# Minibinder variants against the VWFA domain-containing protein from Rubrivirga

The target is the VWFA domain-containing protein from Rubrivirga.

Target sequence: MSRRIPPVLLAFALLSGCYAVQASSDYYGIDTTLPGETVVFVIDVSGSMEGKQEGTLEDQARGVAAREAGDAVQNTVGGRVGRLLGGQVRGEATKLGGAKRELIPVIRGLDNSTLFTVQTFGDAHDFWRDTPVAAAGNNKSLAMTHVNALDANGGTPILAALERTFGVPGVTTVFLMTDGQPTDASADEIVQRSRQLNRGGVTLHTIGLGPDQDADFLRRLAEANGGTYVDRR

Starting minibinder: MTRREAFAEAIAAMRRAAQRLSPGDRAVFLRQLDDYEGALPAVFPDEDDEGTEIVRRDRRFFVKAFFGFYDRFMRALA

In silico complex, binder last:
Amino acid sequence: MSRRIPPVLLAFALLSGCYAVQASSDYYGIDTTLPGETVVFVIDVSGSMEGKQEGTLEDQARGVAAREAGDAVQNTVGGRVGRLLGGQVRGEATKLGGAKRELIPVIRGLDNSTLFTVQTFGDAHDFWRDTPVAAAGNNKSLAMTHVNALDANGGTPILAALERTFGVPGVTTVFLMTDGQPTDASADEIVQRSRQLNRGGVTLHTIGLGPDQDADFLRRLAEANGGTYVDRR
Amino acid sequence: MTRREAFAEAIAAMRRAAQRLSPGDRAVFLRQLDDYEGALPAVFPDEDDEGTEIVRRDRRFFVKAFFGFYDRFMRALA
């Protein structure tokens, strides 16, 4: 049985794996390993998030394929089930579909000591878990299935969402995924209010989705709160 | 057969079918199958937690997400 591994190869594998995980977890300059942190993933599920995610050629090709496949599924299966399945296939090409593709790997890569939850805002404000839980056991899998099942609807109450976000016990890091089109306050008001709400020095990163995102707002919001803006048009 | 066993058997069948995918697609779909399999004990527990609100809610999201995933997987095989 080949259970022997040369000490230098084992040390390299362990160091490369551990070091590479820390380095390869770089998400647009953001370290997502986050050991010991308390993280809230805030996902915009407003109606505008059903808009197309077509900022790159890959996104455009995905859009054509997903719409054609979704129409085919709906037409072939028919009825209520056909509409549900076709809609889910077409949803791959939306801003929300893009948000899911960006978020799932980040959740998967969380350190086991990291506490996290998922917050959504649209028609309603919701938490997958009201109190952050360890990124261990079944929790990553449960969060990922929750995220994968999200649908877009409703308004875009970004200020109200942030009020809830900064109230999460022990929060240290926030990822806000949105197209930056608030319906409950101006961009300037939201940036100003976020500083007032953020008494604990929470780092707020923003991930802007779609070609029509308010990039200036999202960049200002992140910078005002010690975070990084990621452009995912 | 329990619901958990039924989903586990479906996932096992999908893992076997994944061998027909391109290497890039196979790696992606196998990882997603791991994600769904990891949720099974929590969303379909052994009888004792069938009625808790947290479990019922997680189950609704799981079932919805899994059917969408199944469709994407079957289309990738075509």

Nothing here was measured in the laboratory: the structures and the effects on binding are all computational predictions.

## 1. p.Val28Glu and p.Arg31Asn

Once p.Val28Glu and p.Arg31Asn are made in the starting design, the interaction with the target is predicted to be strengthened. Both residues are on binder helix 2. Val28 has no lasting contact with the target, whereas Glu28 forms a salt bridge with target Arg108. Arg31 lies against that same Arg108, like charge beside like charge; Asn31 keeps the contact without the charge. Easing this repulsion probably helps, though the two mutations are not separated. This variant becomes the parent.

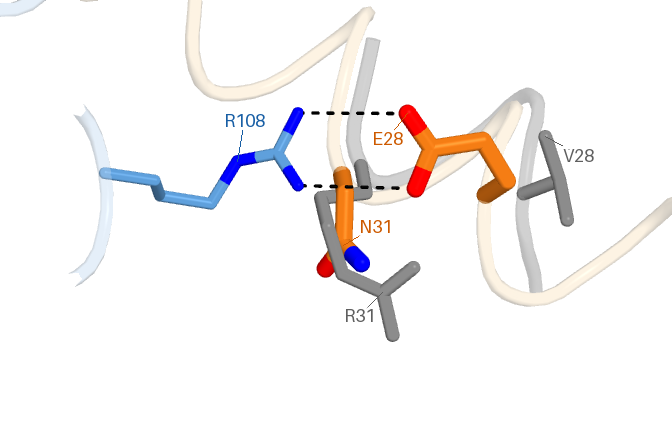
Close-up of p.Val28Glu and p.Arg31Asn beside target Arg108, with the old side chains in gray, the new ones in orange and the target in blue. In every panel, a dashed line is a polar contact in that particular model; the text counts only contacts that most of the models share.

## 2. p.Asn31Ile, p.Ala42Gly and p.Gly68Arg

When p.Asn31Ile, p.Ala42Gly and p.Gly68Arg are introduced into the parent, binding to the target is predicted to improve. On helix 2, Ile31 still rests against target Arg108, while Gly42 keeps only a slight touch on Asn138 and Leu142, where Ala42 sat firmly. On helix 3, Gly68 makes no lasting contact, but Arg68 forms a salt bridge with target Asp151 and its side chain hydrogen-bonds to the backbone of Ala149, despite target Lys100 nearby. Glu28 loses its salt bridge with Arg108. The new charge pairing with Asp151 is a likely contributor, but the three mutations come together. This variant is the new parent.

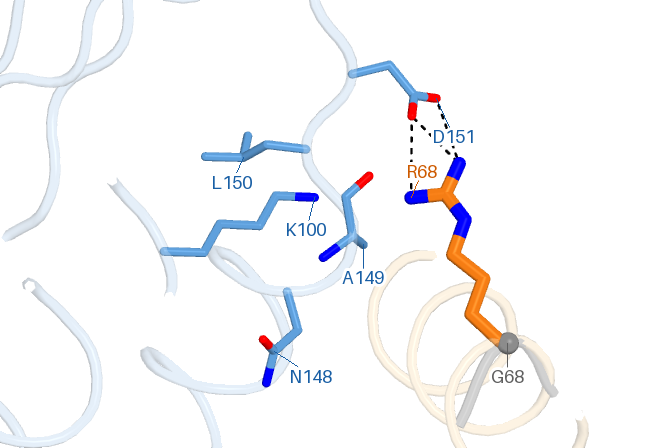
Close-up of p.Gly68Arg near target Lys100, Asn148, Ala149, Leu150 and Asp151, with the old binder laid onto the new pose.

## 3. p.Asp35Glu and p.Arg57Glu

The p.Asp35Glu and p.Arg57Glu variant's grip on the target is predicted to be looser than before. Glu35, on helix 2, keeps all of Asp35's contacts: the salt bridge with target Arg108, the hydrogen bond from its own backbone to Ser141 and the contact with Met144. On helix 3, Arg57 forms a salt bridge with target Asp126 and hydrogen-bonds to the backbone of Phe127; Glu57 has neither. Putting a negative charge where a positive one met an acid is the likelier cause. Ile31 also loses Arg108. The parent is unchanged.

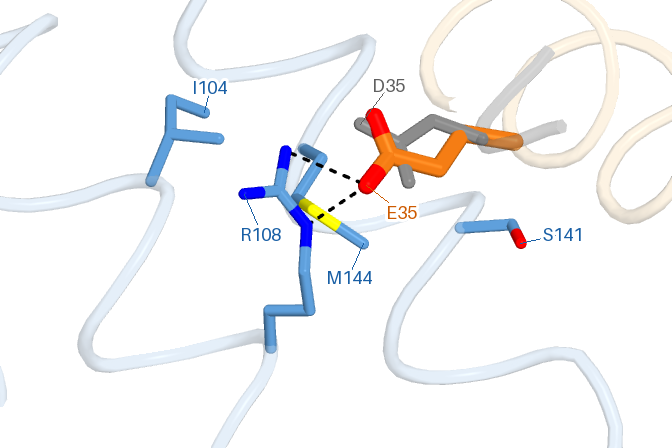
Close-up of p.Asp35Glu near target Ile104, Arg108, Ser141 and Met144.

## 4. p.Ile54Gly, p.Arg68Gln and p.Arg75Lys

Once p.Ile54Gly, p.Arg68Gln and p.Arg75Lys are made, the interaction with the target is predicted to be severely undermined. All three sit on helix 3. Gln68 only grazes target Asn148 and Ala149, without Arg68's salt bridge to Asp151 or its hydrogen bond to the Ala149 backbone. Lys75 loses Arg75's salt bridge with Glu92 and touches Ala69 and Val89 lightly; Gly54 gives up a slight touch on Arg129. The binder also shifts. Loss of positive charge opposite Asp151 may matter, but no single mutation can be blamed. The parent stays.

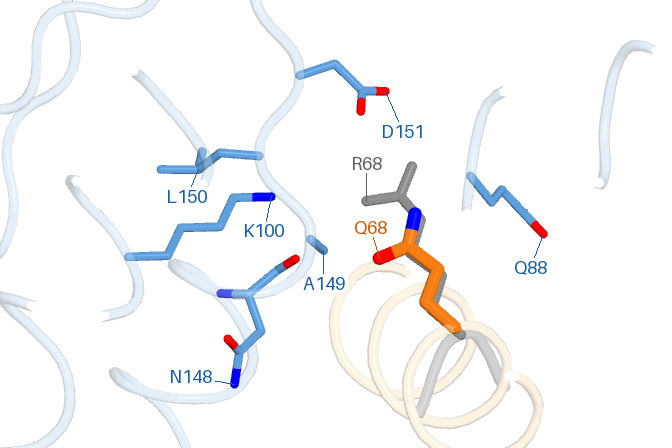
Close-up of p.Arg68Gln near target Gln88, Lys100, Asn148, Ala149, Leu150 and Asp151.

## 5. p.Asp35Trp and p.Phe62Leu

When p.Asp35Trp and p.Phe62Leu are introduced into the parent, binding to the target is predicted to be greatly weakened. Trp35 rests against target Thr145 and Asn148, and the salt bridge with Arg108, the backbone hydrogen bond to Ser141 and the contact with Met144 all disappear. On helix 3, Leu62 still meets Thr145, as Phe62 does. The binder adopts a different pose. A bulky, uncharged Trp cannot replace Asp's pairing with Arg108, which may be part of the cause. The parent carries on.

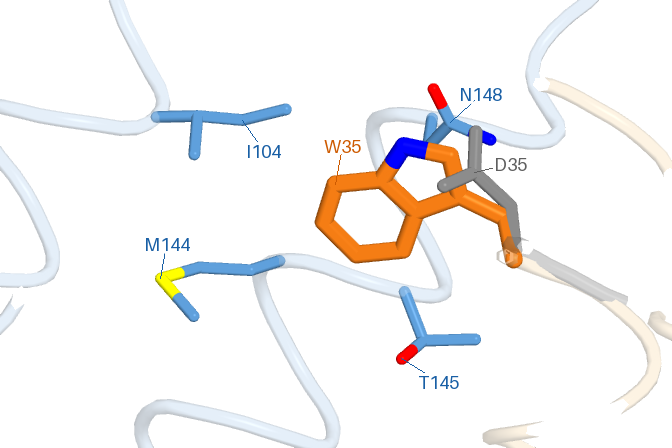
Close-up of p.Asp35Trp near target Ile104, Met144, Thr145 and Asn148, with the old binder laid onto the new pose.

## 6. p.Arg16Val, p.Pro23Ser and p.Arg75Met

The p.Arg16Val, p.Pro23Ser and p.Arg75Met variant's grip on the target is predicted to be no tighter or looser than before. Met75 gives up the salt bridge with target Glu92 but keeps Val89 and adds Val73. Val16, on helix 1, gains a contact with target Arg3, while position 23 touches nothing before or after. The pose shifts somewhat. Greasy contact with the two valines may offset the lost charge pair. The parent is retained.

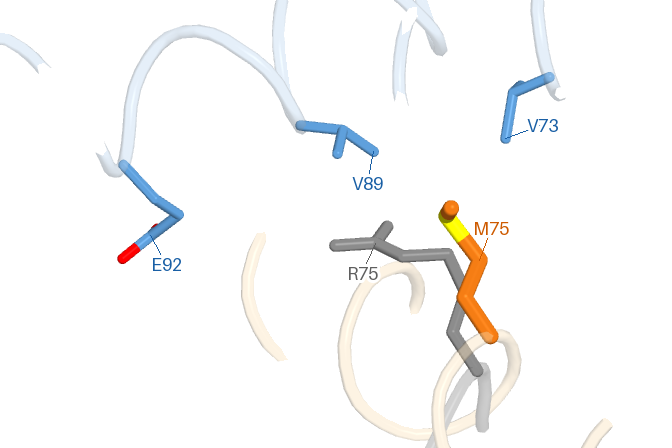
Close-up of p.Arg75Met near target Val73, Val89 and Glu92.

## 7. p.Arg26Phe and p.Arg68Lys

Once p.Arg26Phe and p.Arg68Lys are made, the interaction with the target is predicted to be undermined. Lys68 preserves the salt bridge with target Asp151 but not Arg68's hydrogen bond to the backbone of Ala149. Position 26, on helix 2, has no lasting contact with either residue. The pose shifts, and Ile31, Arg72 and Arg75 lose their contacts with Arg108, Glu92 and Val89 respectively. Lys can offer fewer hydrogen bonds than Arg, which may contribute. The parent remains in place.

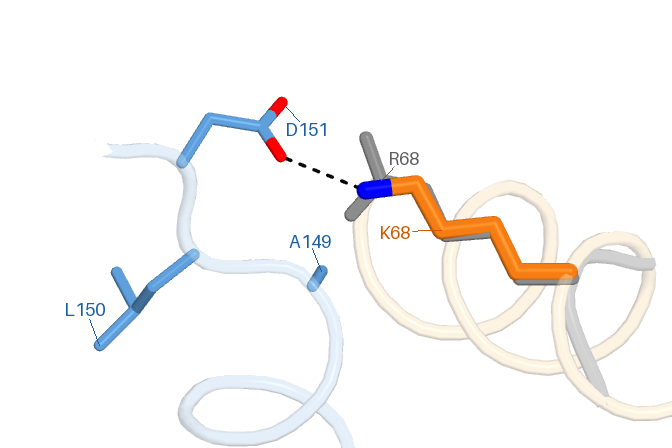
Close-up of p.Arg68Lys near target Ala149, Leu150 and Asp151, with the old binder laid onto the new pose.

## 8. p.Glu9Asp and p.Arg72Glu

When p.Glu9Asp and p.Arg72Glu are introduced into the parent, binding to the target is predicted to be left essentially unchanged. Arg72, on helix 3, lies against target Glu92; Glu72 has no lasting contact. Arg75 also loses its salt bridge with Glu92 and its contact with Val89. Position 9, on helix 1, stays clear of the target. The contacts alone do not explain why these losses cost so little, though this edge of the interface may contribute weakly. The parent is kept.

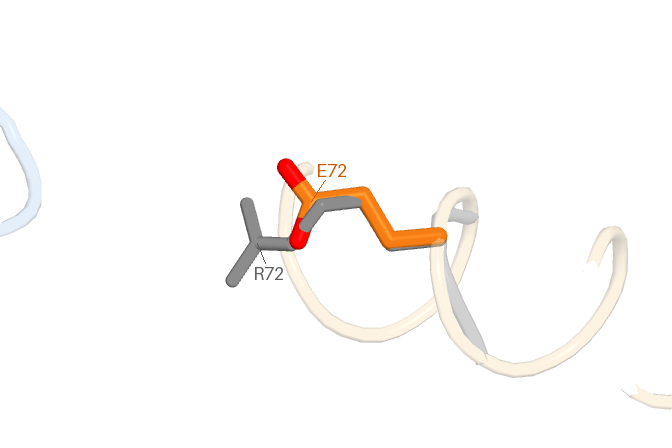
Close-up of p.Arg72Glu, with the old binder laid onto the new pose and no target residue close enough to be drawn.

## 9. p.Asp35Asn and p.Phe61Leu

The p.Asp35Asn and p.Phe61Leu variant's grip on the target is predicted to be looser than before. Asn35 retains the backbone hydrogen bond to target Ser141 and the contact with Met144, but not the salt bridge with Arg108. On helix 3, Leu61 still rests on His146 and Ala149. As the pose shifts, Tyr36 and Ala65 both lose Thr145, and Asp58 loses its hydrogen bond to Trp128; a new one from Gln32 to Asn148 does not compensate. Removing the negative charge that faces Arg108 is a plausible factor. The parent holds.

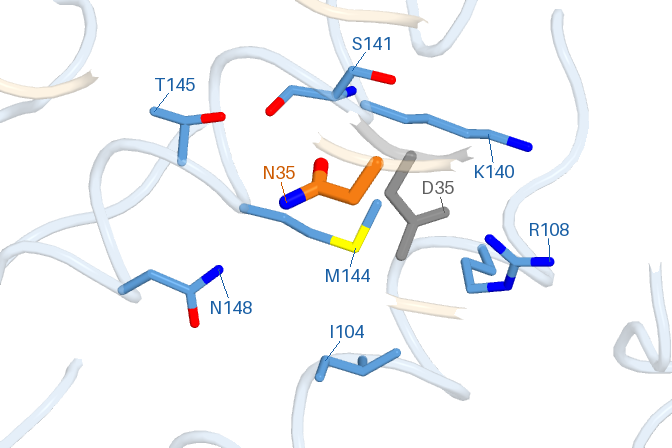
Close-up of p.Asp35Asn near target Ile104, Arg108, Lys140, Ser141, Met144, Thr145 and Asn148.

## 10. p.Val43Met and p.Arg57Glu

Once p.Val43Met and p.Arg57Glu are made, the interaction with the target is predicted to be severely undermined. Met43, on helix 2, lies more fully against target Leu142 than Val43 does. Glu57, however, sits near Asp126, where Arg57 forms a salt bridge. The pose shifts, and Asp35 loses its backbone hydrogen bond to Ser141, and Asp58 its hydrogen bond to Trp128. Repulsion between two acids probably contributes. The parent is not replaced.

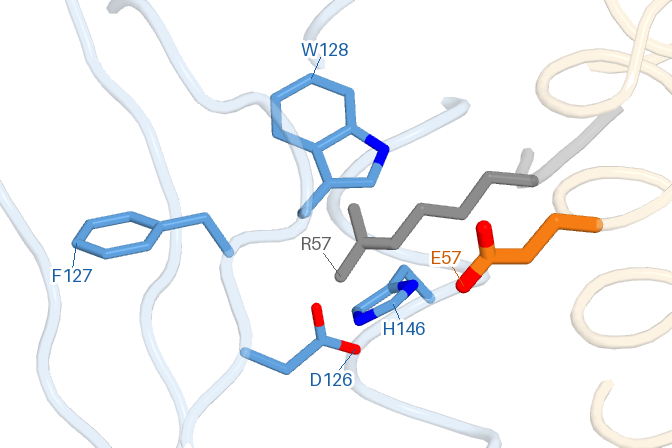
Close-up of p.Arg57Glu near target Asp126, Phe127, Trp128 and His146.

## 11. p.Phe7Tyr, p.Val55Thr and p.Phe61Tyr

When p.Phe7Tyr, p.Val55Thr and p.Phe61Tyr are introduced into the parent, binding to the target is predicted to be weakened. Tyr61 rests on target His146 and Ala149 just as Phe61 does, and positions 7 and 55 touch nothing before or after. The pose shifts, and Arg68 even gains a hydrogen bond to the backbone of Leu150. The contacts do not account for the loss. The parent continues.

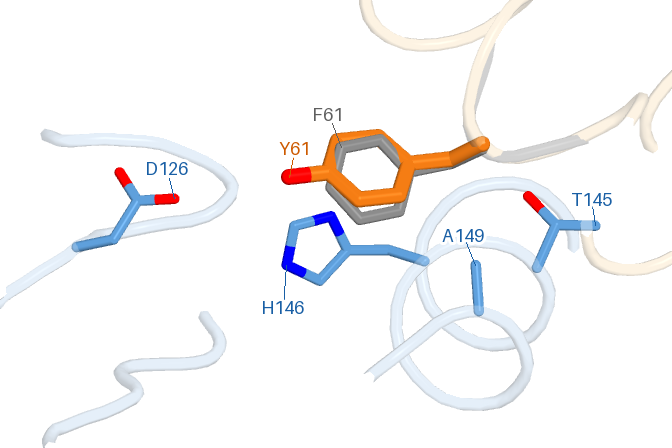
Close-up of p.Phe61Tyr near target Asp126, Thr145, His146 and Ala149, with the old binder laid onto the new pose.

## 12. p.Ala27Phe, p.Arg57Leu and p.Phe61Tyr

The p.Ala27Phe, p.Arg57Leu and p.Phe61Tyr variant's grip on the target is predicted to be looser than before. Phe27, on helix 2, gains contacts with target Tyr19 and Val21, and Tyr61 keeps His146 and Ala149. Leu57 has no lasting contact, so the salt bridge with Asp126 and the hydrogen bond to the Phe127 backbone are gone. The pose shifts too. An uncharged side chain cannot pair with Asp126, a likely part of the loss. The parent is still the one to beat.

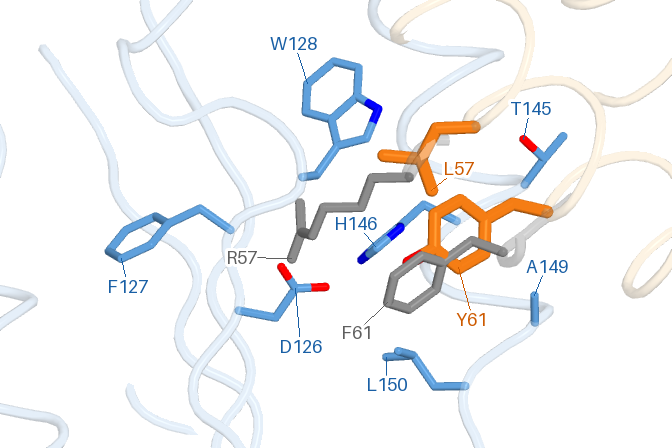
Close-up of p.Phe61Tyr and p.Arg57Leu near target Asp126, Phe127, Trp128, Thr145, His146, Ala149 and Leu150.

## 13. p.Gly38Leu, p.Phe61Leu and p.Lys64Arg

Once p.Gly38Leu, p.Phe61Leu and p.Lys64Arg are made, the interaction with the target is predicted to be severely undermined. Arg64, on helix 3, keeps its side-chain hydrogen bond to the backbone of target Ala149 but loses Lys64's salt bridge with Asp151. Leu61 holds on to His146 and Ala149. On helix 2, backbone hydrogen bonds to Ser141 now come from Leu38 and Ala39 rather than Asp35. Leu's bulk in place of Gly38 may disturb this close stretch, but the cause is not isolated. The parent is unaltered.

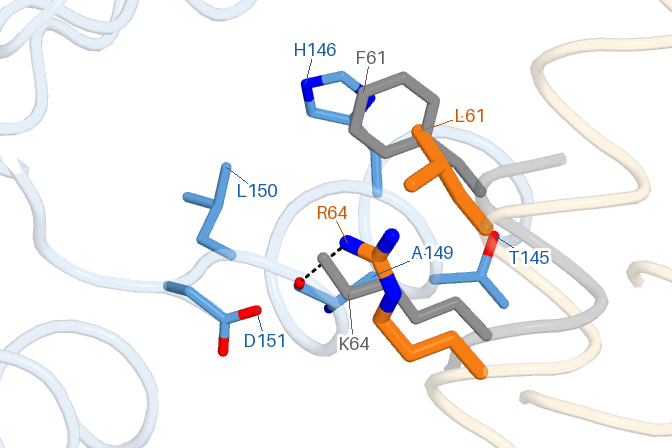
Close-up of p.Phe61Leu and p.Lys64Arg near target Thr145, His146, Ala149, Leu150 and Asp151.

## 14. p.Gln19Gly and p.Ala39Tyr

When p.Gln19Gly and p.Ala39Tyr are introduced into the parent, binding to the target is predicted to be greatly weakened. Ala39, on helix 2, rests on target Ser141; Tyr39 reaches Met144 and Thr145 as well. Meanwhile Asp35 loses its backbone hydrogen bond to Ser141 and its contact with Met144, and Ile31 loses Arg108. Position 19, on helix 1, has no lasting contact either way. The larger Tyr probably crowds out its neighbors. The parent is preserved.

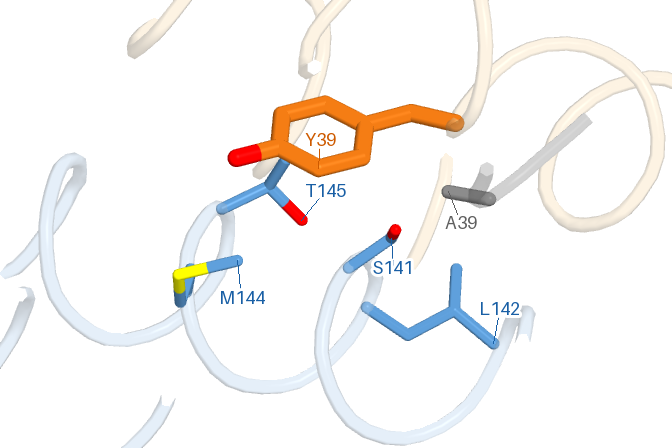
Close-up of p.Ala39Tyr near target Ser141, Leu142, Met144 and Thr145.

## 15. p.Gln19His and p.Phe62Arg

The p.Gln19His and p.Phe62Arg variant's grip on the target is predicted to be much looser than before. In the parent, Phe62 on helix 3 rests against target Thr145, and Gln19 has no lasting contact. The model gives no trustworthy placement for this variant, so its new contacts cannot be read. Swapping an aromatic side chain for a charged one is a plausible reason. The parent stands.

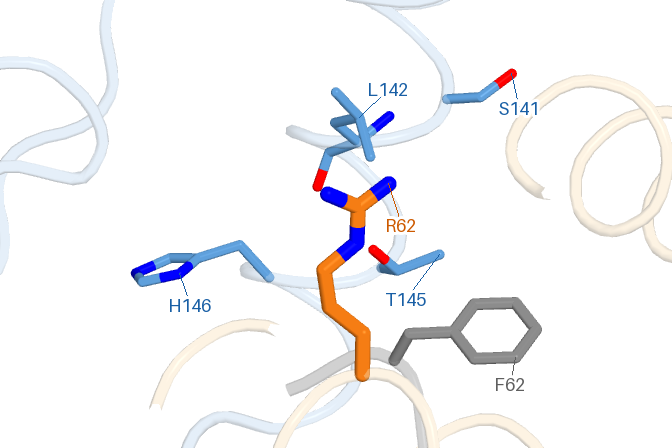
Close-up of p.Phe62Arg near target Ser141, Leu142, Thr145 and His146, with the variant laid onto the earlier design's pose.

## Final design

The best design overall is the variant from section 2, predicted to bind better than the start. It carries Glu28, Ile31, Gly42 and Arg68.

Final minibinder: MTRREAFAEAIAAMRRAAQRLSPGDRAEFLIQLDDYEGALPGVFPDEDDEGTEIVRRDRRFFVKAFFRFYDRFMRALA

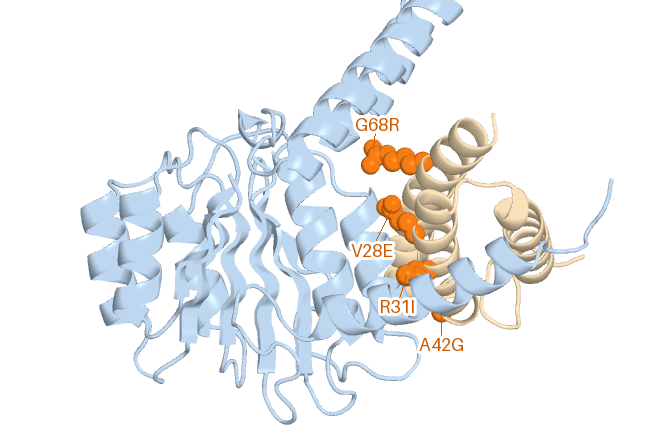
The whole final complex, with the target in pale blue, the binder in pale orange and the side chains that differ from the start as orange spheres.

## What this target wants from a binder

The predictions favor charges that complement the target's. Position 57 suits Arg, facing target Asp126: Glu (twice) and Leu all appear in weaker variants. Position 35 suits Asp, facing Arg108; Asn and Trp lose that salt bridge, while Glu keeps it, and its variant's loss may belong to the Arg57 change. Position 68 favors Arg, which reaches both Asp151 and the Ala149 backbone, over Gln or Lys. Lys64 also serves Asp151, and Arg there loses that pairing.

Between these charges, Phe is favored at 61 and 62, although Leu and Tyr at 61, and Leu at 62, keep the same contacts, so the contacts do not show why. On helix 2, small residues look best at 38 and 39, close to Ser141. Positions 72 and 75 seem more forgiving: Glu72 and Met75 appear in variants predicted to bind about as well as the parent.

What to avoid is an acid facing Asp126, a bulky residue at 38 or 39, and the loss of positive charge near Asp151. Because every variant combines mutations, these preferences remain tentative until each change is tested alone.